# Designing a minibinder against a YbjN domain-containing protein

The target is a bacterial YbjN domain-containing protein, possibly a single domain of it.

Target sequence: MIDWRKLCTGAQDVQIDGEAVVVTLGRGRQHRVDVASKGEAVELRAVIARRAMVDEQDNPALAAWYRNRAVSLVGFRVDDRGRLVGESWVPGAGLTADEFLVYLRGIATACDLFEFQLTGKDRE

Starting minibinder: SNTFERYARVHMRLKWLLDRAKLRGIDVSKDDELFEKAFDVFDNPEATLDDIRDALEELIEQMKKDLPEEMQSQLNVVIKLFNQ

Modelled complex:
Amino acid sequence: MIDWRKLCTGAQDVQIDGEAVVVTLGRGRQHRVDVASKGEAVELRAVIARRAMVDEQDNPALAAWYRNRAVSLVGFRVDDRGRLVGESWVPGAGLTADEFLVYLRGIATACDLFEFQLTGKDRE
Amino acid sequence: SNTFERYARVHMRLKWLLDRAKLRGIDVSKDDELFEKAFDVFDNPEATLDDIRDALEELIEQMKKDLPEEMQSQLNVVIKLFNQ
Repeated sequence: MIDWRKLCTGAQDVQIDGEAVVVTLGRGRQHRVDVASKGEAVELRAVIARRAMVDEQDNPALAAWYRNRAVSLVGFRVDDRGRLVGESWVPGAGLTADEFLVYLRGIATACDLFEFQLTGKDRE
Repeated sequence: SNTFERYARVHMRLKWLLDRAKLRGIDVSKDDELFEKAFDVFDNPEATLDDIRDALEELIEQMKKDLPEEMQSQLNVVIKLFNQ
């Protein structure tokens, strides 16, 4: 069991909330990242869009697939509940706090950008 | 199929290991080429599950060579999922 909460200590842009972390991105934006210790790894997961919005998109699974070619430290997919999610698998061996924060900030930033692009198109 | 989805998960976890290696300054340029090759096989509608497996095996074998000892246990976790 990896003590991932200890890896968040001292980061002003990261606030622990139970089994999740809220990452502050600036300009009033933030993103919630669910954290789960799974054996010798930590799994990160963030919801980008719920089913209703995903269903309005033209082929969201394919869009996620092509974004995955270029994105770093995070992967996108449509889950079995129809939500668009970003996720990461963070191996625990040798994991430092600085490295874990790169993952947290990375997934939060990537998911927030994707969410913004989806909602920005819909607000037209 | 469930096998296709498992291979897609393996492919992404291998990418995450390559991303981590880059953060640590490790040269994985050959591995990146094989990752892209595997991606192209996934995108090929004529590719079989065997074609995908072969592309992932080639990538894994290169990563065994290129990743440092401290990352080999992490690679082994992905290999276990691959052989599931």

Every structure and binding effect described here is a computed prediction, not a measurement.

## The target helix bearing W65 and R69

Round 1 makes E36->D/D43->N in binder helix 2. Both original residues form salt bridges with target R69, and D43 also hydrogen-bonds to target W65. Is the edited binder predicted to stick better?

Yes, predicted binding improves, and this design becomes the running best. D36 keeps its salt bridge, while N43 gives up its own, retains the hydrogen bond and meets target Y66. With binder D36 and D40 already pairing with R69, a neutral amide may suit position 43 better, though neither edit is tested alone.

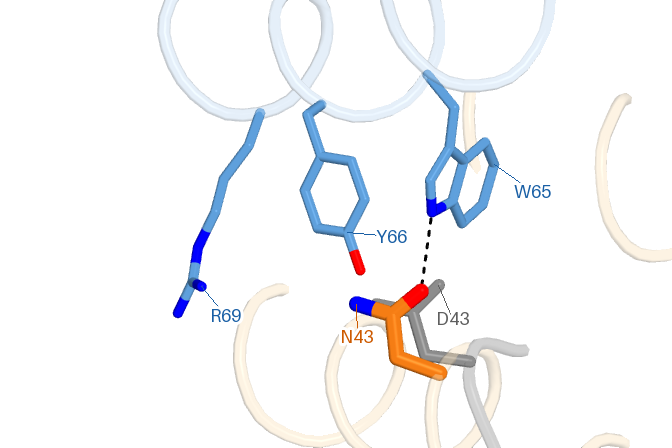
D43->N beside target W65, Y66 and R69, with the old side chain gray, the new one orange and target residues blue. These views use one predicted model apiece and draw its polar contacts as dashes; a bond that most other predictions lack is treated as absent in the text.

Round 2 tries F39->L in helix 2, where the phenylalanine lies against target W65, Y66 and R69. Keep or toss?

Toss: predicted binding is far worse. L39 reaches W65 and R69 but not Y66, and binder F42 loses W65. Leucine probably covers this patch less fully than a flat aromatic ring.

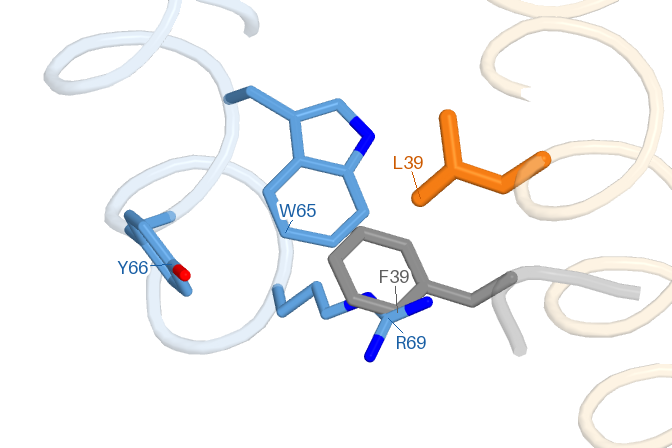
F39->L with target W65, Y66 and R69.

Round 3 makes F39->Y, adding a hydroxyl to that same ring against target W65, Y66 and R69. Does the modelled binder bind better?

No, predicted binding is about the same, so F39 stays. Y39 touches W65 and R69, but both it and binder N43 lose Y66. Since tyrosine sheds that contact without penalty, leucine's problem is more likely the missing ring than the missing Y66 contact.

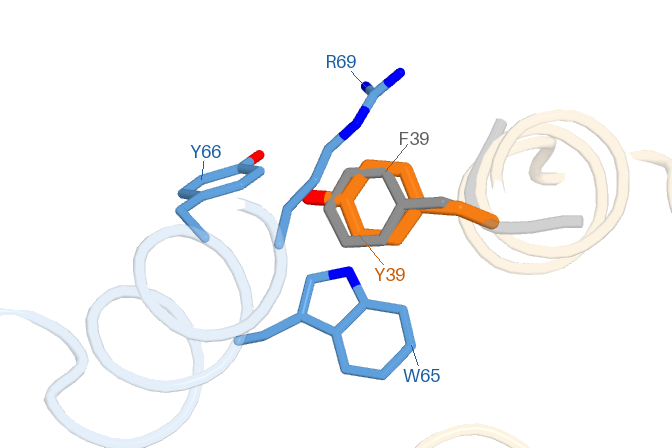
F39->Y with target W65, Y66 and R69.

Round 4 makes H11->L in helix 1, where the histidine only grazes target W65. Is the edit expected to enhance or reduce affinity?

It is expected to enhance it, and L11 joins the running best. Binder L11 and A8 now both rest against W65, while M12 loses target G75. A nonpolar side chain plausibly fits the broad indole surface better than polar histidine.

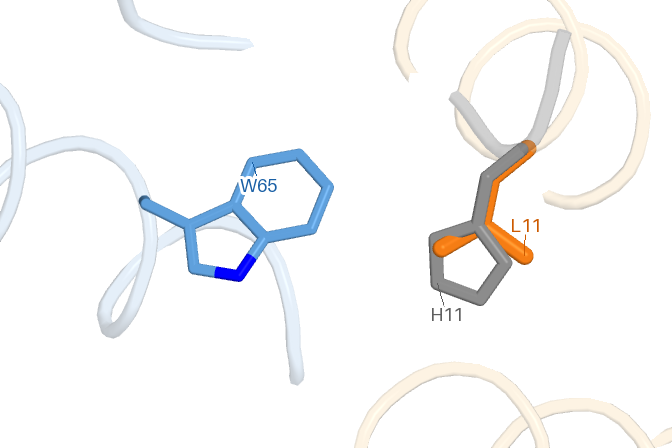
H11->L beside target W65.

## Helix 1 and the target strand around W89

Round 5 tries W16->V. This helix 1 tryptophan touches target L73, V74, G75, E87, S88 and W89, and hydrogen-bonds to the V74 backbone. Would you expect valine to make the binder stick better?

No, it makes predicted binding far worse, and W16 stays. V16 reaches only W89. A small branched side chain apparently cannot span the target's loop and strand, and it has no ring NH to donate a hydrogen bond.

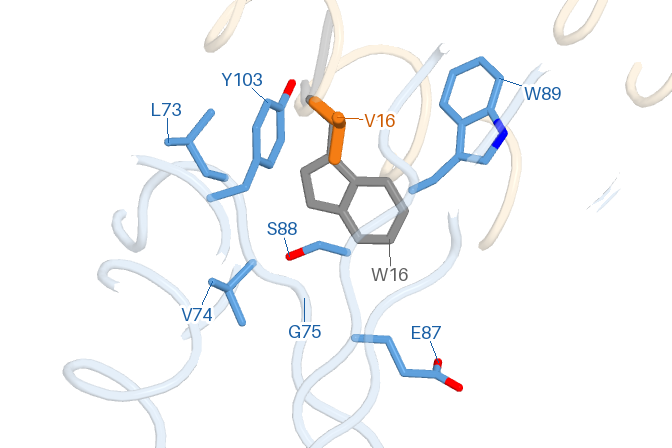
W16->V among target L73, V74, G75, E87, S88, W89 and Y103.

Round 6 makes R13->D in helix 1. The arginine leans on target W89 and, in the starting design, also forms a salt bridge with target E43. For binding, keep or toss?

Toss: predicted binding falls sharply. D13 has no lasting target contact, binder L17 and V78 lose W89, and binder R20 loses its salt bridge to target E99. Aspartate is probably too short to cover the indole, and its charge may be unwelcome near E43.

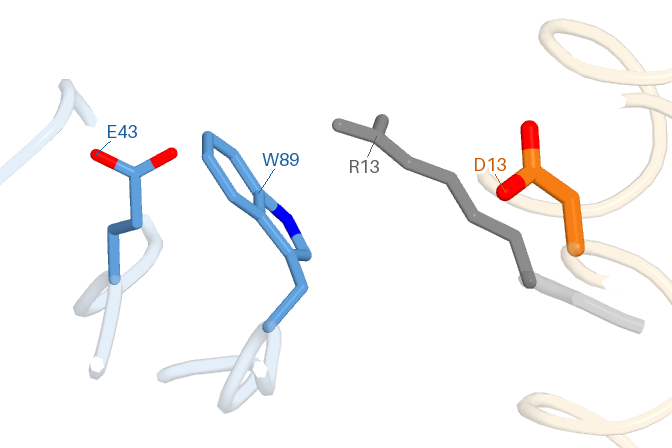
R13->D with target E43 and W89.

Round 7 combines R13->I/K15->T in helix 1. R13 touches target W89, while K15 lies along target R69 and hydrogen-bonds to the backbone of target V71. Is binding predicted to be better?

No, it is predicted to be far worse, and both edits are dropped. I13 still meets W89, but T15 has no stable hold on the target. Losing lysine's reach, arginine's charge or both could be responsible; the pair cannot separate them.

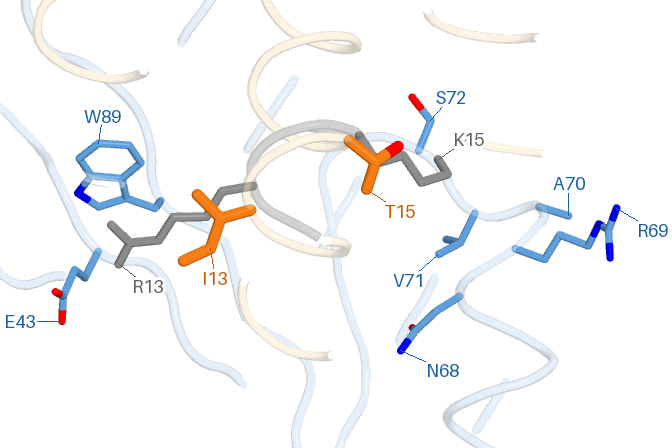
R13->I/K15->T with target E43, N68, R69, A70, V71, S72 and W89.

## The contact patches and the binder positions beyond them

Round 8 makes E70->Q in binder helix 4, at a position with no persistent target contact. Should we expect higher or lower affinity?

Higher affinity is predicted, and Q70 is carried forward. It makes no persistent contact either, and binder N43 loses target Y66. The contacts do not explain this gain.

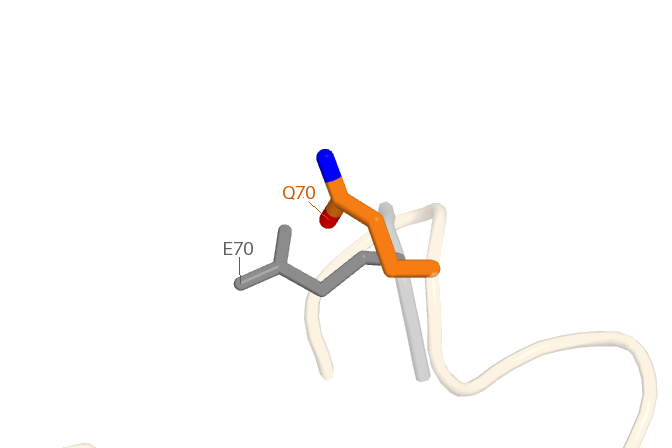
E70->Q, with no target residue near enough to draw.

Round 9 pairs L17->F/F42->Y. In helix 1, L17 touches target W89; in helix 2, F42 touches target W65. In your view, will the modelled binder stick better?

No, predicted binding is much worse, and neither edit is kept. F17 retains W89 and adds target P91, and Y42 retains W65. Elsewhere, binder L23 loses target V102 and binder F35 loses target R69. The added bulk may shift how the helices sit, though neither edit can be singled out.

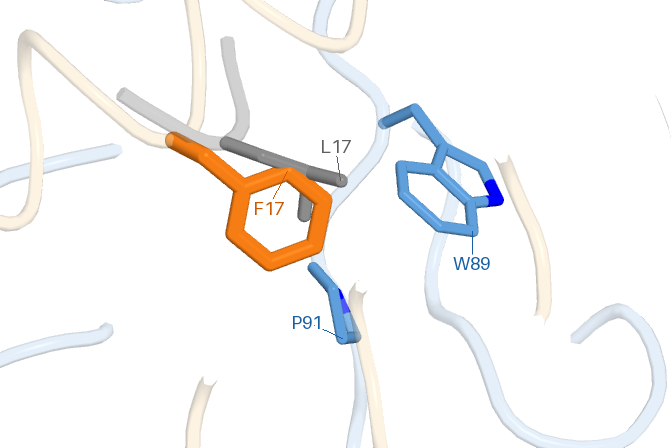
L17->F beside target W89 and P91.

Round 10 tries F39->Y/D40->H in helix 2. F39 contacts target W65, Y66 and R69, and D40 forms a salt bridge with R69. Keep the pair or toss it?

Toss it: computed binding worsens greatly. Y39 again misses Y66, and H40 makes no lasting target contact. Because F39->Y alone is neutral in round 3, the lost salt bridge is the likelier cause, although that comparison uses an earlier running best.

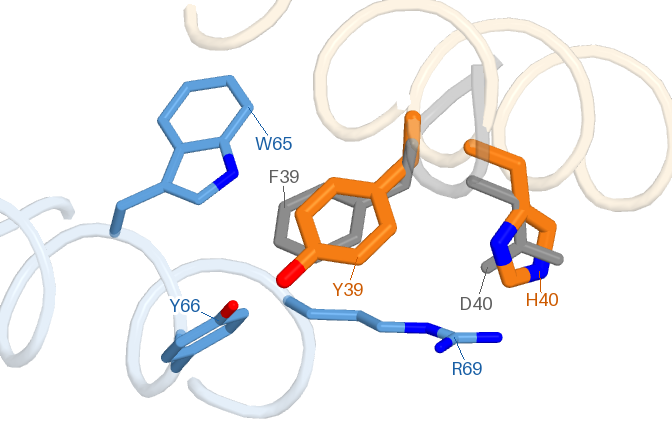
F39->Y/D40->H with target W65, Y66 and R69.

Round 11 makes N83->E near the end of binder helix 4, where the asparagine has no regular target partner. Does the binder bind better in the prediction?

No, predicted binding is about the same, and N83 stays. E83 finds no partner either, so the added charge presumably sits too far from the interface to matter.

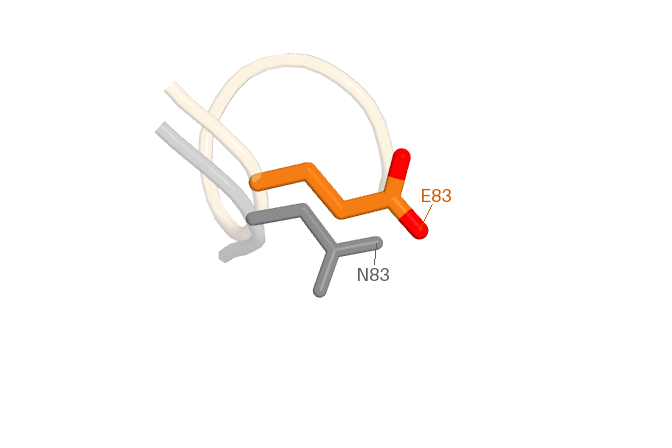
N83->E, with no target residue close enough to show.

Round 12 combines M12->Y/D19->E in helix 1. M12 touches target W65 and N68; D19 sits against target S72 and L73 and hydrogen-bonds to the L73 backbone. Is the pair expected to enhance or reduce affinity?

It is expected to reduce it greatly, and is discarded. Y12 adds a hydrogen bond to N68, and E19 bonds to S72 in place of the L73 backbone. Binder A8 loses W65, and binder W16 loses its bond to the target V74 backbone. The larger side chains may disturb a close fit despite their new hydrogen bonds, but their separate effects are unknown.

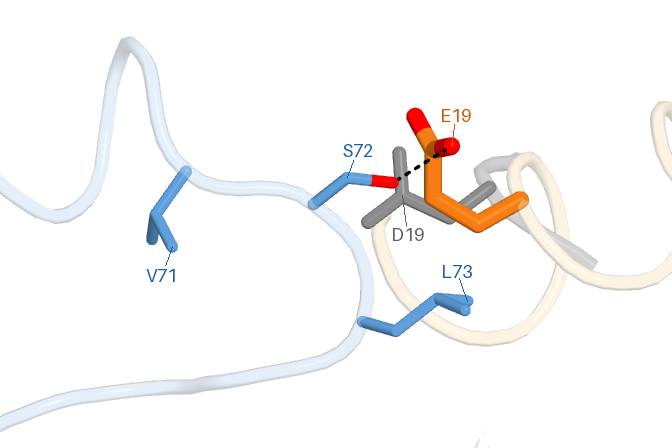
D19->E beside target V71, S72 and L73.

Round 13 tries R13->L, replacing the helix 1 arginine that rests on target W89. Would you predict a binder that sticks better?

No, predicted binding is worse, so R13 stays. L13 keeps the W89 contact, while binder R9 pairs with target E87 and approaches the like-charged target R77. Nonpolar contact seems to supply only part of what arginine offers; a positive charge near target E43 may be the rest.

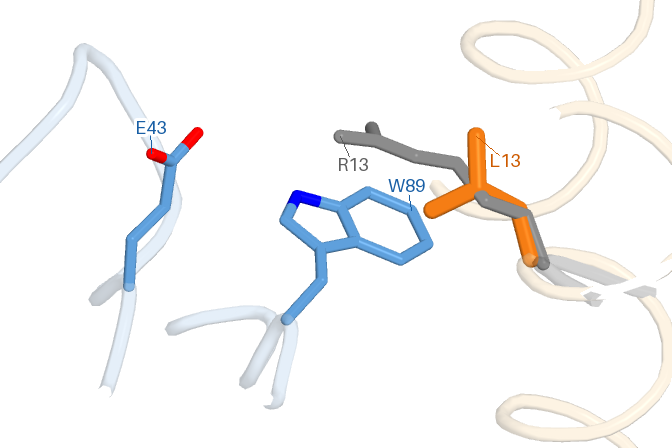
R13->L with target E43 and W89.

Round 14 makes L49->V in binder helix 3, where the leucine has no sustained contact with the target. Keep or toss?

Either would do: predicted binding is essentially unaffected, and the running best retains L49. V49 also stays off the target, and binder R24 loses its hydrogen bond to the backbone of target A93. That bond appears to matter little here.

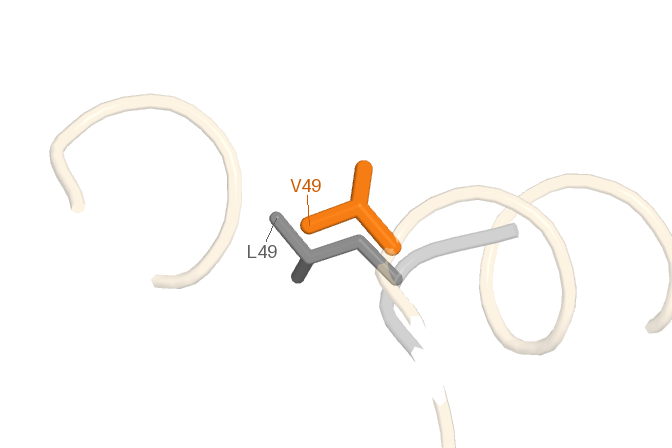
L49->V, with no target residue within drawing range.

## The flanks of the helix 2 patch

Round 15 makes F42->I, replacing a helix 2 ring that lies against target W65. Is the binder predicted to bind better?

No, it is predicted to bind about as well, and F42 stays. I42 still touches W65. Unlike position 39, this site seems content with a branched hydrophobic side chain.

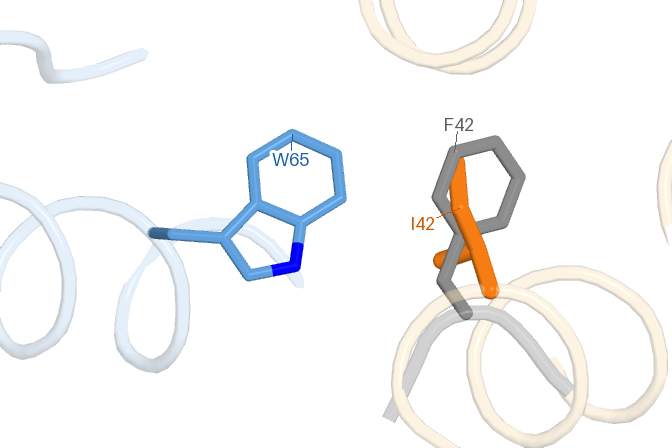
F42->I beside target W65.

Round 16 tries F35->S in helix 2, where the phenylalanine leans against target R69. Is this expected to raise or lower affinity?

It is expected to do neither, and F35 is retained. S35 lets go of the target and binder F39 loses target Y66, but the backbone of binder D36 gains a hydrogen bond to R69. Either the ring contributes little or the new contacts compensate.

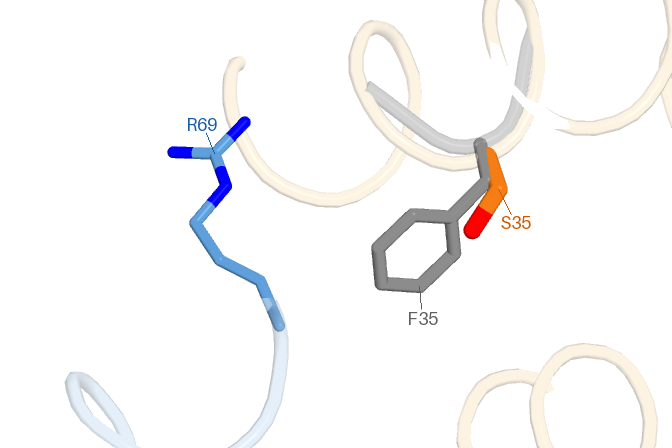
F35->S beside target R69.

## The target surface from W89 to V102

Round 17 pairs L23->I/F42->W. In helix 1, L23 contacts target E99 and V102; in helix 2, F42 contacts target W65. Do you expect the binder to stick better?

No, modelled binding worsens, and both edits are dropped. I23 trades its former partners for target L73, W42 stays on W65, and binder F35 loses target R69. Isoleucine's different branching or tryptophan's bulk could be at fault, since tolerating isoleucine at position 42 says little about a larger ring.

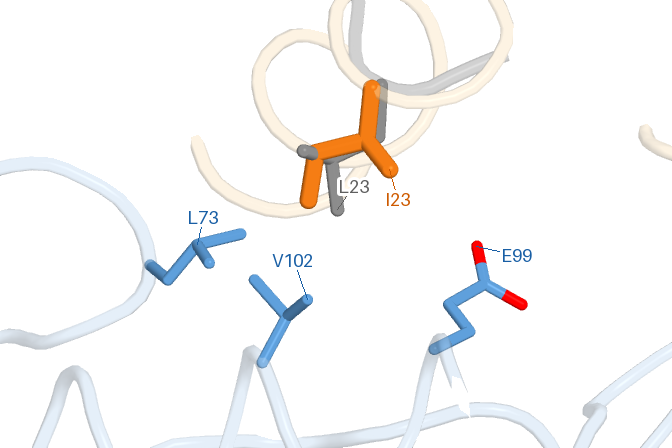
L23->I with target L73, E99 and V102.

Round 18 makes R13->W, putting an indole where the helix 1 arginine meets target W89. On predicted binding, keep or toss?

Toss: predicted binding is far worse. W13 makes no durable contact, binder L17 loses W89, and binder R20 loses its hydrogen bonds to the backbone of target P91 and A93. The rigid ring probably cannot settle where flexible arginine does, and like every replacement tried here, it lacks the positive charge.

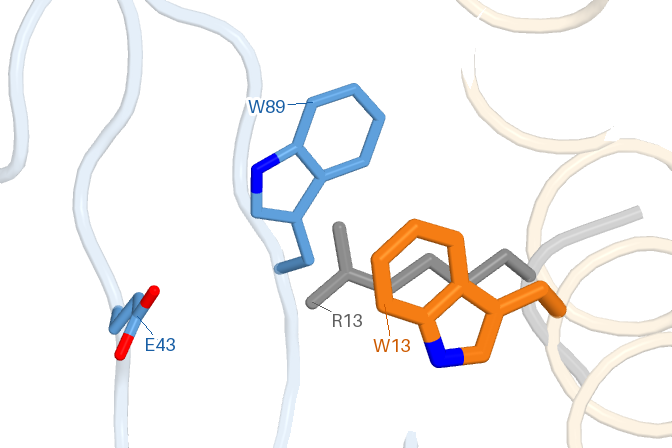
R13->W with target E43 and W89.

Round 19 combines R24->L/V41->I. In helix 1, R24 forms a salt bridge with target E99 and a hydrogen bond to the backbone of target A93; in helix 2, V41 has no regular target contact. Does the modelled binder bind better?

Yes, predicted binding is better, and both edits are kept. L24 only brushes E99, and I41 remains off the target. Binder R9 gains a salt bridge with target E87 while touching the like-charged target R77, and binder W16 leaves target V74 and G75. Helix 1 may be settling differently, but the contacts give no clear explanation and neither edit can take sole credit.

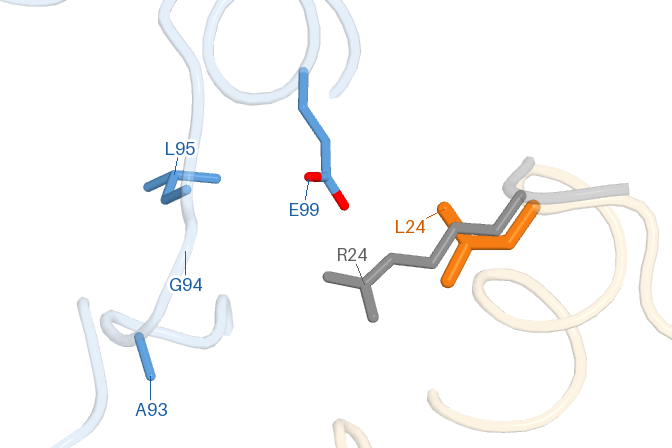
R24->L with target A93, G94, L95 and E99.

## The whole interface

The overall best is the round 19 design, which carries H11->L/R24->L/E36->D/V41->I/D43->N/E70->Q. It is predicted to bind far better than the start, and its interface is modelled with confidence.

Final sequence: SNTFERYARVLMRLKWLLDRAKLLGIDVSKDDELFDKAFDIFNNPEATLDDIRDALEELIEQMKKDLPEQMQSQLNVVIKLFNQ

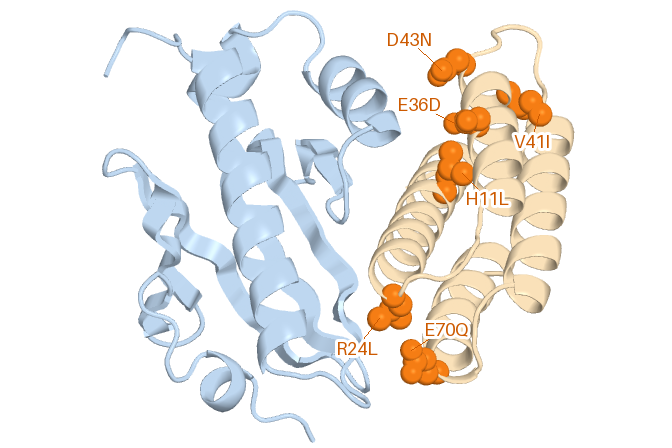
The final complex, with the target pale blue, the binder pale orange and the side chains that differ from the start as orange spheres.

Around target W65, Y66 and R69, the predictions favor hydrophobic cover bordered by acids. On the binder, that means leucine at 11, an aromatic ring at 39, and phenylalanine or isoleucine at 42. Binder D36 and D40 pair with R69, and N43 hydrogen-bonds to W65. The ring at binder position 35 appears dispensable.

Along the target's loop and W89 strand, they favor arginine at binder position 13 and tryptophan at 16. In the final model, W16 hydrogen-bonds to target S88 and the L73 backbone, and reaches across to target P91 and Y103. Binder R20 pairs with target E99 but is never edited. Binder M12, K15, L17, D19 and L23 are best left in place, though that evidence comes only from paired edits.

The predictions argue against shrinking binder W16, putting leucine at 39, replacing R13 with an acidic or hydrophobic residue and, probably, removing the acid at 40. They also give no support to adding bulk where the binder already fits closely, even when it brings a new contact.